Mutational analysis of a minibinder against UPF0146 protein J2P12_02915

The target is the archaeal UPF0146 protein J2P12_02915.

Target sequence: MAEIAAVAMFDEFVDYVRENYSRARKIVEVGVGHRIDVAERIKKALPLAEVLVTDNDETSLRQLSRGKVRTVADDVMAPKASIYEDSLLIYSINPPVEIVDAMTQLARTVGADLVVVPRSDEQDAFHHDDWQKLIRNGRTVGWLRVFDRHSAQAKIVKGPTTSVLKTDSRMESSRKTEKTNLAS

Starting binder sequence: MRDEEYYQQFREMFRRSNQFPEDSEAYQRLRKRRFELWRKFKAGASDEELERGFRELRELFEELKRQ

A model of the two together, with the target as the first chain:
Amino acid sequence: MAEIAAVAMFDEFVDYVRENYSRARKIVEVGVGHRIDVAERIKKALPLAEVLVTDNDETSLRQLSRGKVRTVADDVMAPKASIYEDSLLIYSINPPVEIVDAMTQLARTVGADLVVVPRSDEQDAFHHDDWQKLIRNGRTVGWLRVFDRHSAQAKIVKGPTTSVLKTDSRMESSRKTEKTNLAS
Amino acid sequence: MRDEEYYQQFREMFRRSNQFPEDSEAYQRLRKRRFELWRKFKAGASDEELERGFRELRELFEELKRQ
């Protein structure tokens, strides 16, 4: 049910990844569940990237193992770092908040960016200084953290916030422009 | 230290919730209660409130396990 309601948000997240991680050789989804559709969309958008999906339930992963997206069993709370090494991006869709700190520690350890796309009713867990909100077309598509190994890319992280401010200015200008047209 | 003990309890209830299919009502009820308790934890709820919250969460899990 929540998946259907969030279809447009996942389209925007996939576009965000395509636009900002086109250079990635490796992208890893950390998840608990049965979905692989977002990872498949990312693989289609970035066919040269290795795209992996991890979960601690090996049985569920076997049922999901398809095509060009690899599945690898791993417990993010006790991760095998080698699975995640050389990843430019680690992301998670609708993760339980209890594993976010573990994902953060993992991403910091391997030097990957971390993006979390939380469940819509759990977004307030990310309203603090450590997370940067990612916005596309007026919608929150996720929450980002960047670590020291990507310090040269810290400008990129702040770019999405700057883009939101530019978008808001354009909308206000458009409304004022429409009001100067005489209604005759 | 105290925070570490609560983090371990959150991780335990997360692992217990995974005994139910993610799309099941049981999983969703447990996830909602875990998130509500997480918010209280982050807002600085007292030990008494958190201990009650975890007891209630464990009771819900056992009820759902019985079907």
């Amino acid at each position: 049910m929540a998946e259907i309601a969030a279809v447009a948000m996942f389209d925007e997240f996939v576009d965000y990844v395509r636009e900002n991680y086109s250079r990635a050789r490796k992208i890893v989804e950390v998840g608990v569940g049965h979905r692989i559709d977002v990872a498949e969309r990312i693989k289609k958008a970035l066919p040269l990237a290795e795209v992996l999906v991890t979960d601690n339930d090996e049985t569920s992963l076997r049922q999901l193992s398809r095509g060009k997206v690899r599945t690898v069993a791993d417990d993010v709370m006790a991760p095998k770092a080698s699975i995640y090494e050389d990843s430019l991006l680690i992301y998670s869709i609708n993760p339980p908040v209890e594993i976010v700190d573990a994902m953060t520690q993992l991403a910091r350890t391997v030097g990957a960016d971390l993006v979390v796309v939380p469940r819509s009713d759990e977004q307030d867990a990310f309203h603090h200084d450590d997370w940067q909100k990612l916005i596309r077309n007026g919608r929150t598509v996720g929450w980002l953290r960047v670590f020291d190994r990507h310090s040269a890319q810290a400008k990129i992280v702040k770019g999405p916030t700057t883009s939101v401010l530019k978008t808001d200015s354009r909308m206000e200008s458009s409304r004022k422009t429409e009001k100067t047209n005489l209604a005759s | 230290m105290r925070d570490e003990e609560y983090y371990q309890q959150f991780r335990e209830m997360f692992r217990r919730s995974n005994q139910f299919p993610e799309d099941s009502e049981a999983y969703q009820r447990l996830r909602k209660r875990r998130f509500e308790l997480w918010r209280k934890f982050k807002a600085g709820a007292s030990d008494e409130e958190l201990e009650r919250g975890f007891r209630e969460l464990r009771e819900l899990f056992e009820e759902l396990k019985r079907q």

All structures and outcomes here are computed predictions of the interface, not laboratory measurements.

The first mutant, Q28N/R39K, alters binder helix 2, where Gln28 hydrogen-bonds to target Arg119 and Arg39 forms a salt bridge with target Asp124. The predicted change in binding is a large increase over the starting design, and the mutant becomes the running best. Lys39 keeps the bridge, while the shorter Asn28 only grazes Arg119. The pose shifts, bringing binder Tyr7 against target Asp101 and pairing binder Arg11 and Asp23 with target Asp75 and Arg119, respectively. This repositioning may explain the gain, although neither mutation can be credited alone.

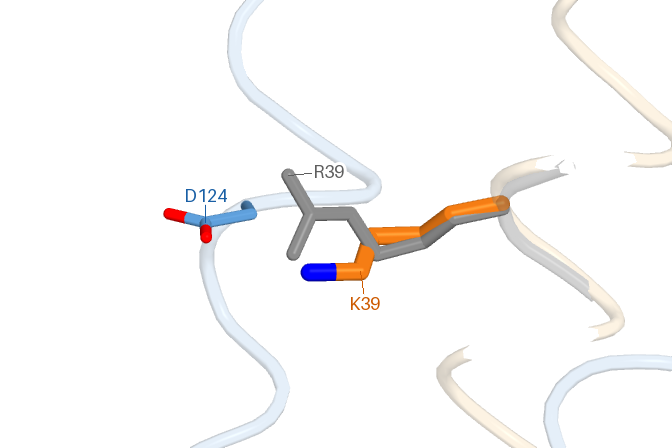
R39K and target Asp124, with the old binder laid onto the new pose; the old side chain is gray, the new one orange and the target blue. These views use one predicted model apiece and draw its polar contacts as dashes; the description keeps to bonds found in a majority of the models.

F14I replaces a helix 1 ring that rests on target Pro96. According to the prediction, this variant binds better than the running best, and it is carried forward. Ile14 touches both Pro96 and Glu98. Binder Asn28 gains a hydrogen bond to target Arg119, and binder Arg31 bonds to the backbone of target Asn94 and Pro95, although the Tyr7 packing and some salt bridges are lost. The compact, branched side chain probably lets the helices seat more closely.

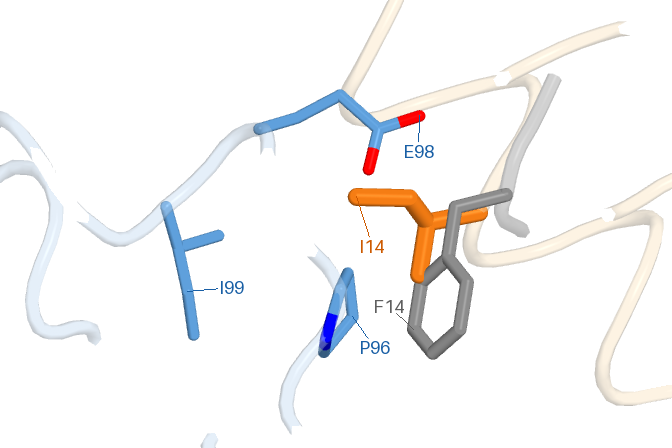
F14I with target Pro96, Glu98 and Ile99.

Y27D changes a helix 2 tyrosine that only brushes target Arg119. The predicted effect is unfavorable for binding. Despite its complementary charge, Asp27 makes no lasting target contact. The contacts do not explain the loss, though the ring may support the binder's own fold.

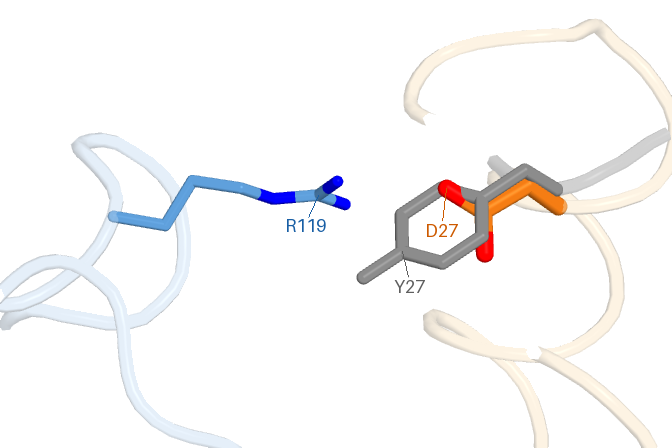
Y27D with target Arg119.

I14F/N28Q restores two starting residues, replacing Ile14, which contacts target Pro96 and Glu98, and Asn28, which bonds to target Arg119. Predicted binding shows a large decrease. Gln28 keeps the hydrogen bond, but Phe14 touches only Pro96. This agrees with the earlier preference for isoleucine, although Gln28 may also contribute.

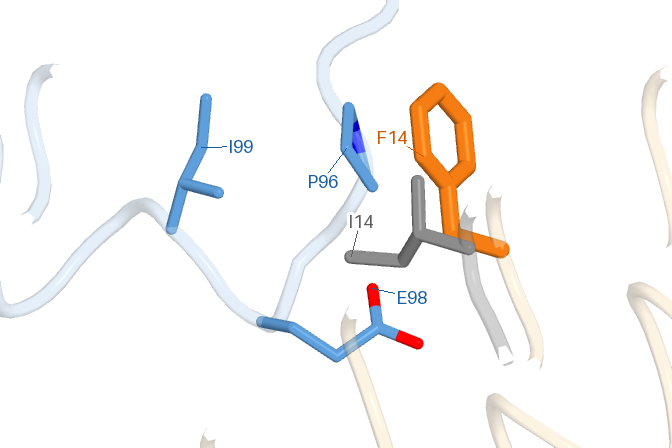
I14F with target Pro96, Glu98 and Ile99.

R34Y replaces the helix 2 arginine that forms a salt bridge with target Glu98. The modelled variant binds far worse than the running best. Tyr34 lies against Val97 and hydrogen-bonds to Glu98 and to the backbone of both residues. Binder Tyr7 and Arg11 also reach Glu98, but Ile14 loses it, and binder Arg31 loses its bond to target Asn94. The new contacts apparently cannot make up for the charge pair and the disturbed neighbors.

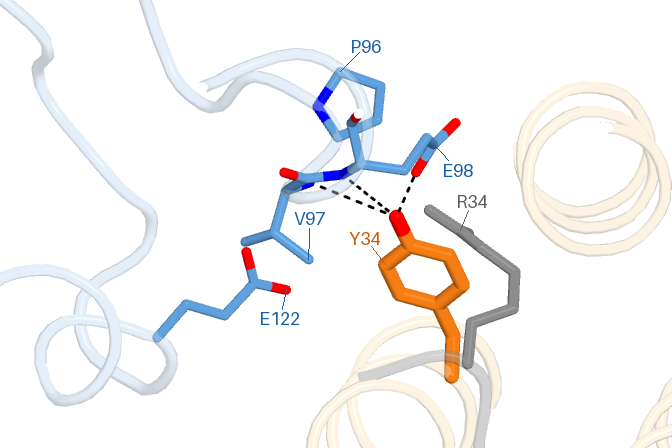
R34Y with target Pro96, Val97, Glu98 and Glu122.

I14L/F35N alters Ile14, set against target Pro96 and Glu98, and helix 2 Phe35, which covers target Val97, Glu122, Asp124 and Ala125. The computed effect on binding is strongly unfavorable. Leu14 retains only Pro96, while Asn35 touches Val97 and hydrogen-bonds to Glu122. The links from binder Tyr7 to target Asp101 and binder Lys39 to target Asp124 also break. Reduced packing at both positions is a plausible cause.

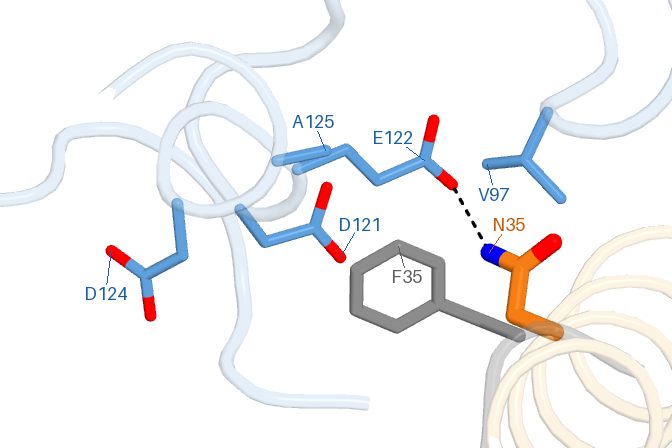
F35N with target Val97, Asp121, Glu122, Asp124 and Ala125.

F10L/R11N changes adjacent helix 1 residues. Phe10 lies against target Glu98, and Arg11 pairs with target Asp75 while resting on Met77. The predicted change in binding is a large decrease. Leu10 still meets Glu98 and binder Trp38 gains target Ala125, but Asn11 lacks the salt bridge and scarcely reaches Met77. Either mutation could be responsible.

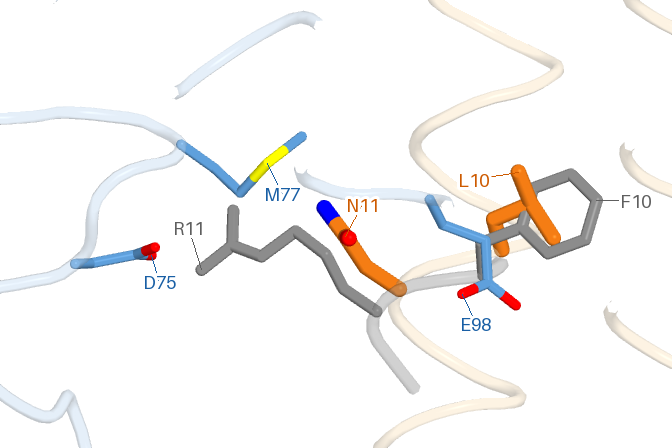
R11N and F10L with target Asp75, Met77 and Glu98.

R11G removes the side chain that contacts target Asp75 and Met77. According to the prediction, this variant binds about as well as the running best, which is retained. Gly11 has no persistent target contact, so the arginine seems to offer little net benefit. This points toward F10L in the preceding mutant, without proving it.

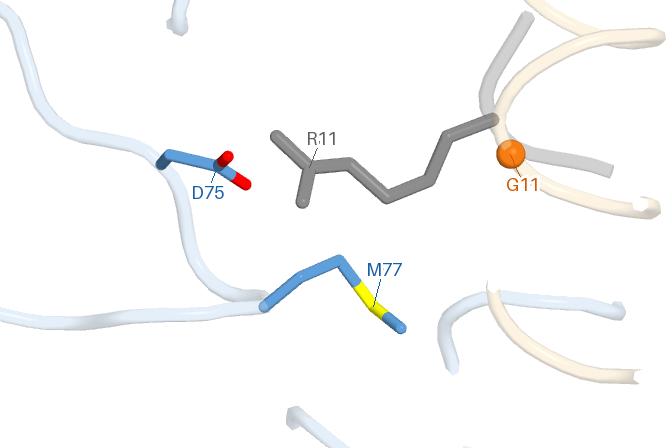
R11G with target Asp75 and Met77.

F10H places a smaller, polar ring where Phe10 meets target Glu98. The predicted effect is strongly unfavorable for binding. His10 keeps that contact and adds a hydrogen bond to Glu98, and binder Trp38 again reaches target Ala125. The contacts alone do not account for the loss, but the position may need a large nonpolar ring.

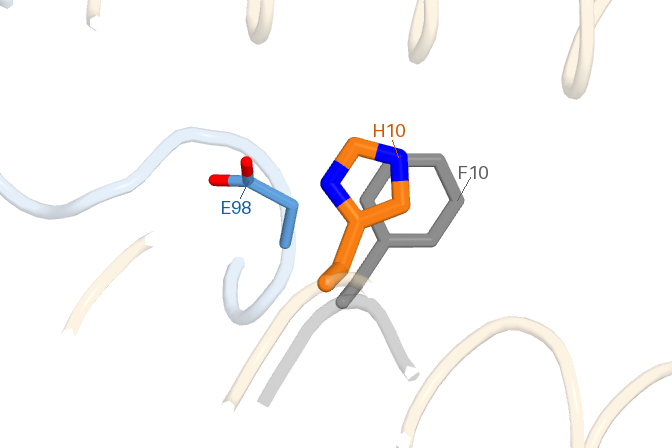
F10H with target Glu98.

R34K exchanges the arginine paired with target Glu98 for another cation. Computed binding falls sharply. Lys34 preserves the salt bridge, but binder Phe35 loses contact with target Asp124. Since tyrosine also fares poorly here, the site probably depends on arginine's reach and flat guanidinium group as well as its charge.

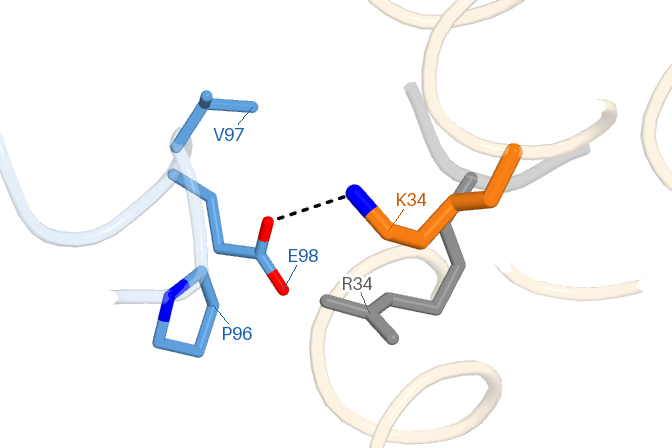
R34K with target Pro96, Val97 and Glu98.

R11K/R31A changes Arg11, which contacts target Asp75 and Met77, and Arg31 in helix 2. Arg31 bonds to the backbone of target Asn94 and Pro95, pairs with Glu122 and lies against Arg119 despite their like charges. The variant is predicted to bind far worse than the running best. It cannot be placed reliably on the target, so no new contacts can be assigned. Because position 11 tolerates even glycine, losing the Arg31 network is the likelier cause, though R31A is not tested alone.

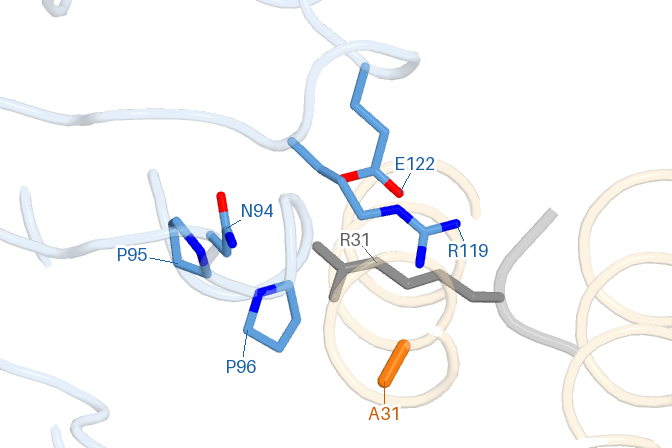
R31A with target Asn94, Pro95, Pro96, Arg119 and Glu122, the variant laid onto the earlier design's pose.

Q8E/R11I alters helix 1 at Gln8, which has no stable target contact, and at Arg11, beside target Asp75 and Met77. The predicted effect is favorable for binding, and the mutant becomes the running best. Ile11 gives up the salt bridge but stays against Met77, while Glu8 makes no lasting contact. A hydrophobic partner may suit the methionine better, although an indirect contribution from Glu8 cannot be excluded.

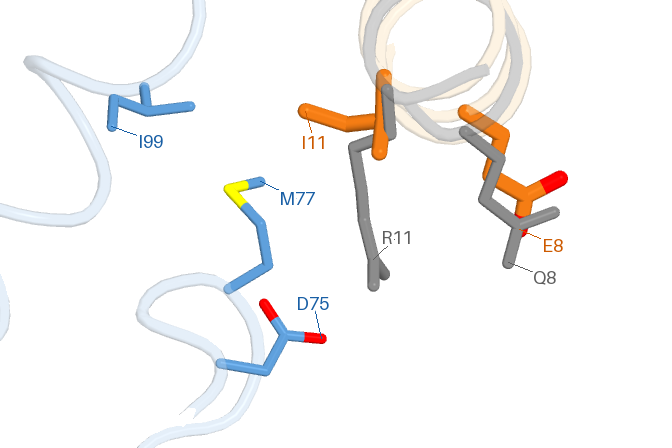
R11I and Q8E with target Asp75, Met77 and Ile99.

E22W changes a binder loop residue that touches and hydrogen-bonds to target His34. Predicted binding is essentially unchanged, and the mutation is not kept. Trp22 rests against His34 without the hydrogen bond, suggesting that the two modes of contact are roughly equivalent or that neither matters much.

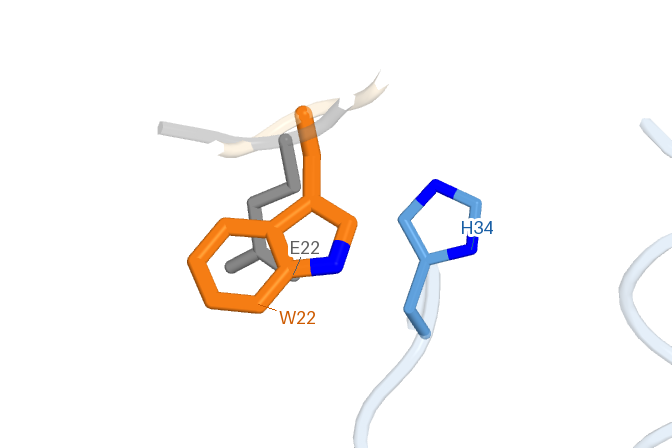
E22W with target His34.

I14R introduces a charge where Ile14 contacts target Pro96 and Glu98. In the model, this variant binds far worse than the running best. Arg14 keeps Pro96 and forms a salt bridge with Glu98, but binder Phe10 and Ile11 lose their contacts with target Glu98 and Met77, respectively. The long side chain probably disrupts the seating of helix 1, again pointing to isoleucine's shape as the better fit.

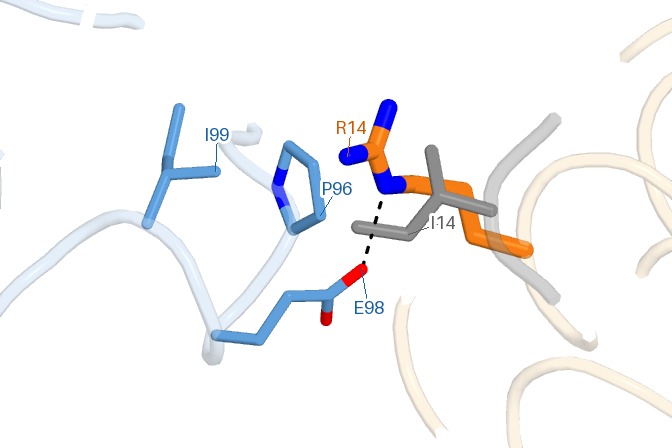
I14R with target Pro96, Glu98 and Ile99.

F35A removes the ring spanning target Val97, Glu122, Asp124 and Ala125. The computed effect is unfavorable for binding. Ala35 only skims Val97 and Glu98, and binder Tyr7 loses its hydrogen bond to target Asp101. A methyl group appears too small to cover this patch.

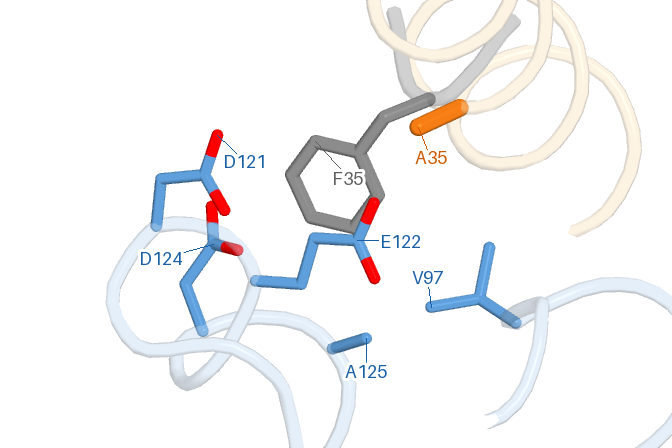
F35A with target Val97, Asp121, Glu122, Asp124 and Ala125.

F10R substitutes a cation for the ring against target Glu98. The predicted change in binding is a large decrease. Arg10 finds no stable partner despite the nearby acid, and the contacts from binder Tyr7 to target Asp101 and binder Ile11 to target Met77 disappear. Together with the leucine and histidine mutants, this suggests that phenylalanine helps hold helix 1 in place.

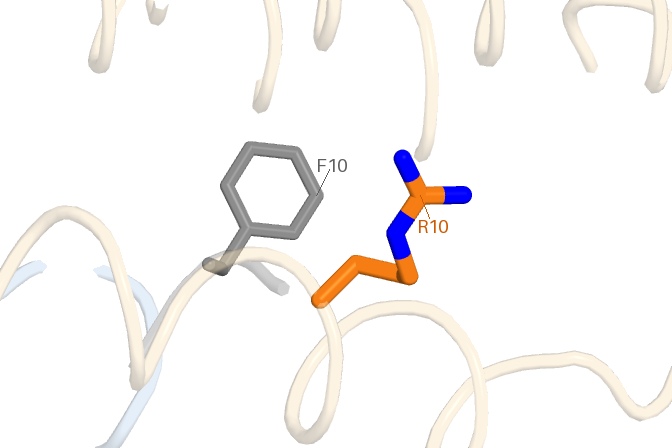
F10R, with the old binder laid onto the new pose and no target residue close enough to draw.

F35H/K39Y replaces Phe35, over target Val97, Glu122, Asp124 and Ala125, and Lys39, paired with target Asp124. According to the prediction, this variant binds worse than the running best. The pose shifts and both new residues lie against Val97, with His35 hydrogen-bonding to its backbone and to Glu98. Neither reaches Asp124, and binder Tyr7 loses its bond to target Asp101. Lost coverage and the missing salt bridge may both contribute.

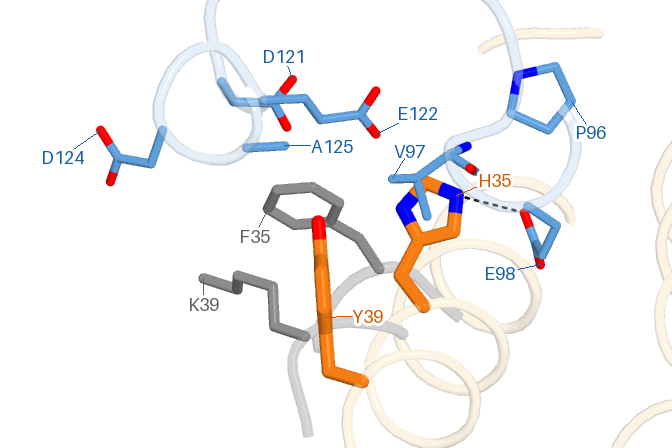
F35H and K39Y with target Pro96, Val97, Glu98, Asp121, Glu122, Asp124 and Ala125.

The best design overall is Q8E/R11I/F14I/Q28N/R39K. Its interface is modelled with confidence, and it is predicted to bind far better than the starting design.

Final binder sequence: MRDEEYYEQFIEMIRRSNQFPEDSEAYNRLRKRRFELWKKFKAGASDEELERGFRELRELFEELKRQ

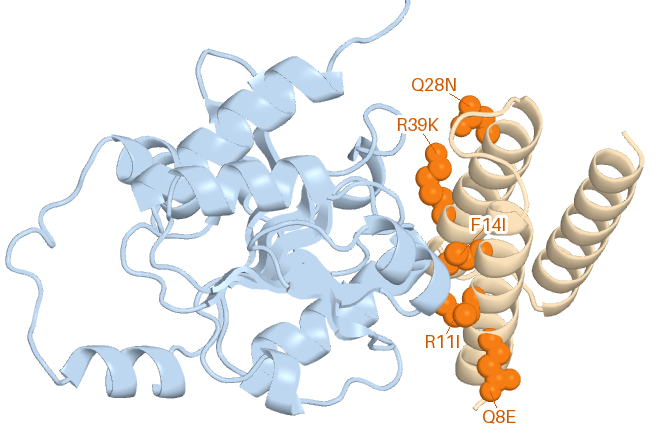
The final complex, with the target pale blue, the binder pale orange and side chains that differ from the start as orange spheres.

Against this target, the predictions favor closely fitted hydrophobic residues surrounded by specific polar contacts. On binder helix 1, they favor phenylalanine at 10 against target Glu98 and isoleucine at 14 against Pro96 and Glu98. Position 11 is more tolerant, with isoleucine against target Met77 in the best design. On helix 2, they favor phenylalanine at 35 across the target's Val97 and Ala125 patch, arginine at 34 for Glu98, and probably arginine at 31 for the Asn94 and Pro95 backbone and Glu122.

Binder Asn28 and Lys39, favored as a pair, engage target Arg119 and Asp124. Binder Tyr7 and Lys42 meet target Asp101, and Trp38 lies on Val97 and Glu98, but these three positions are untested. The predictions disfavor polar or charged replacements at 10 and 14, small or polar residues at 35, aspartate at 27, and even the conservative lysine at 34. A new hydrogen bond or salt bridge brings no predicted benefit in these mutants when it comes at the cost of well-fitted packing.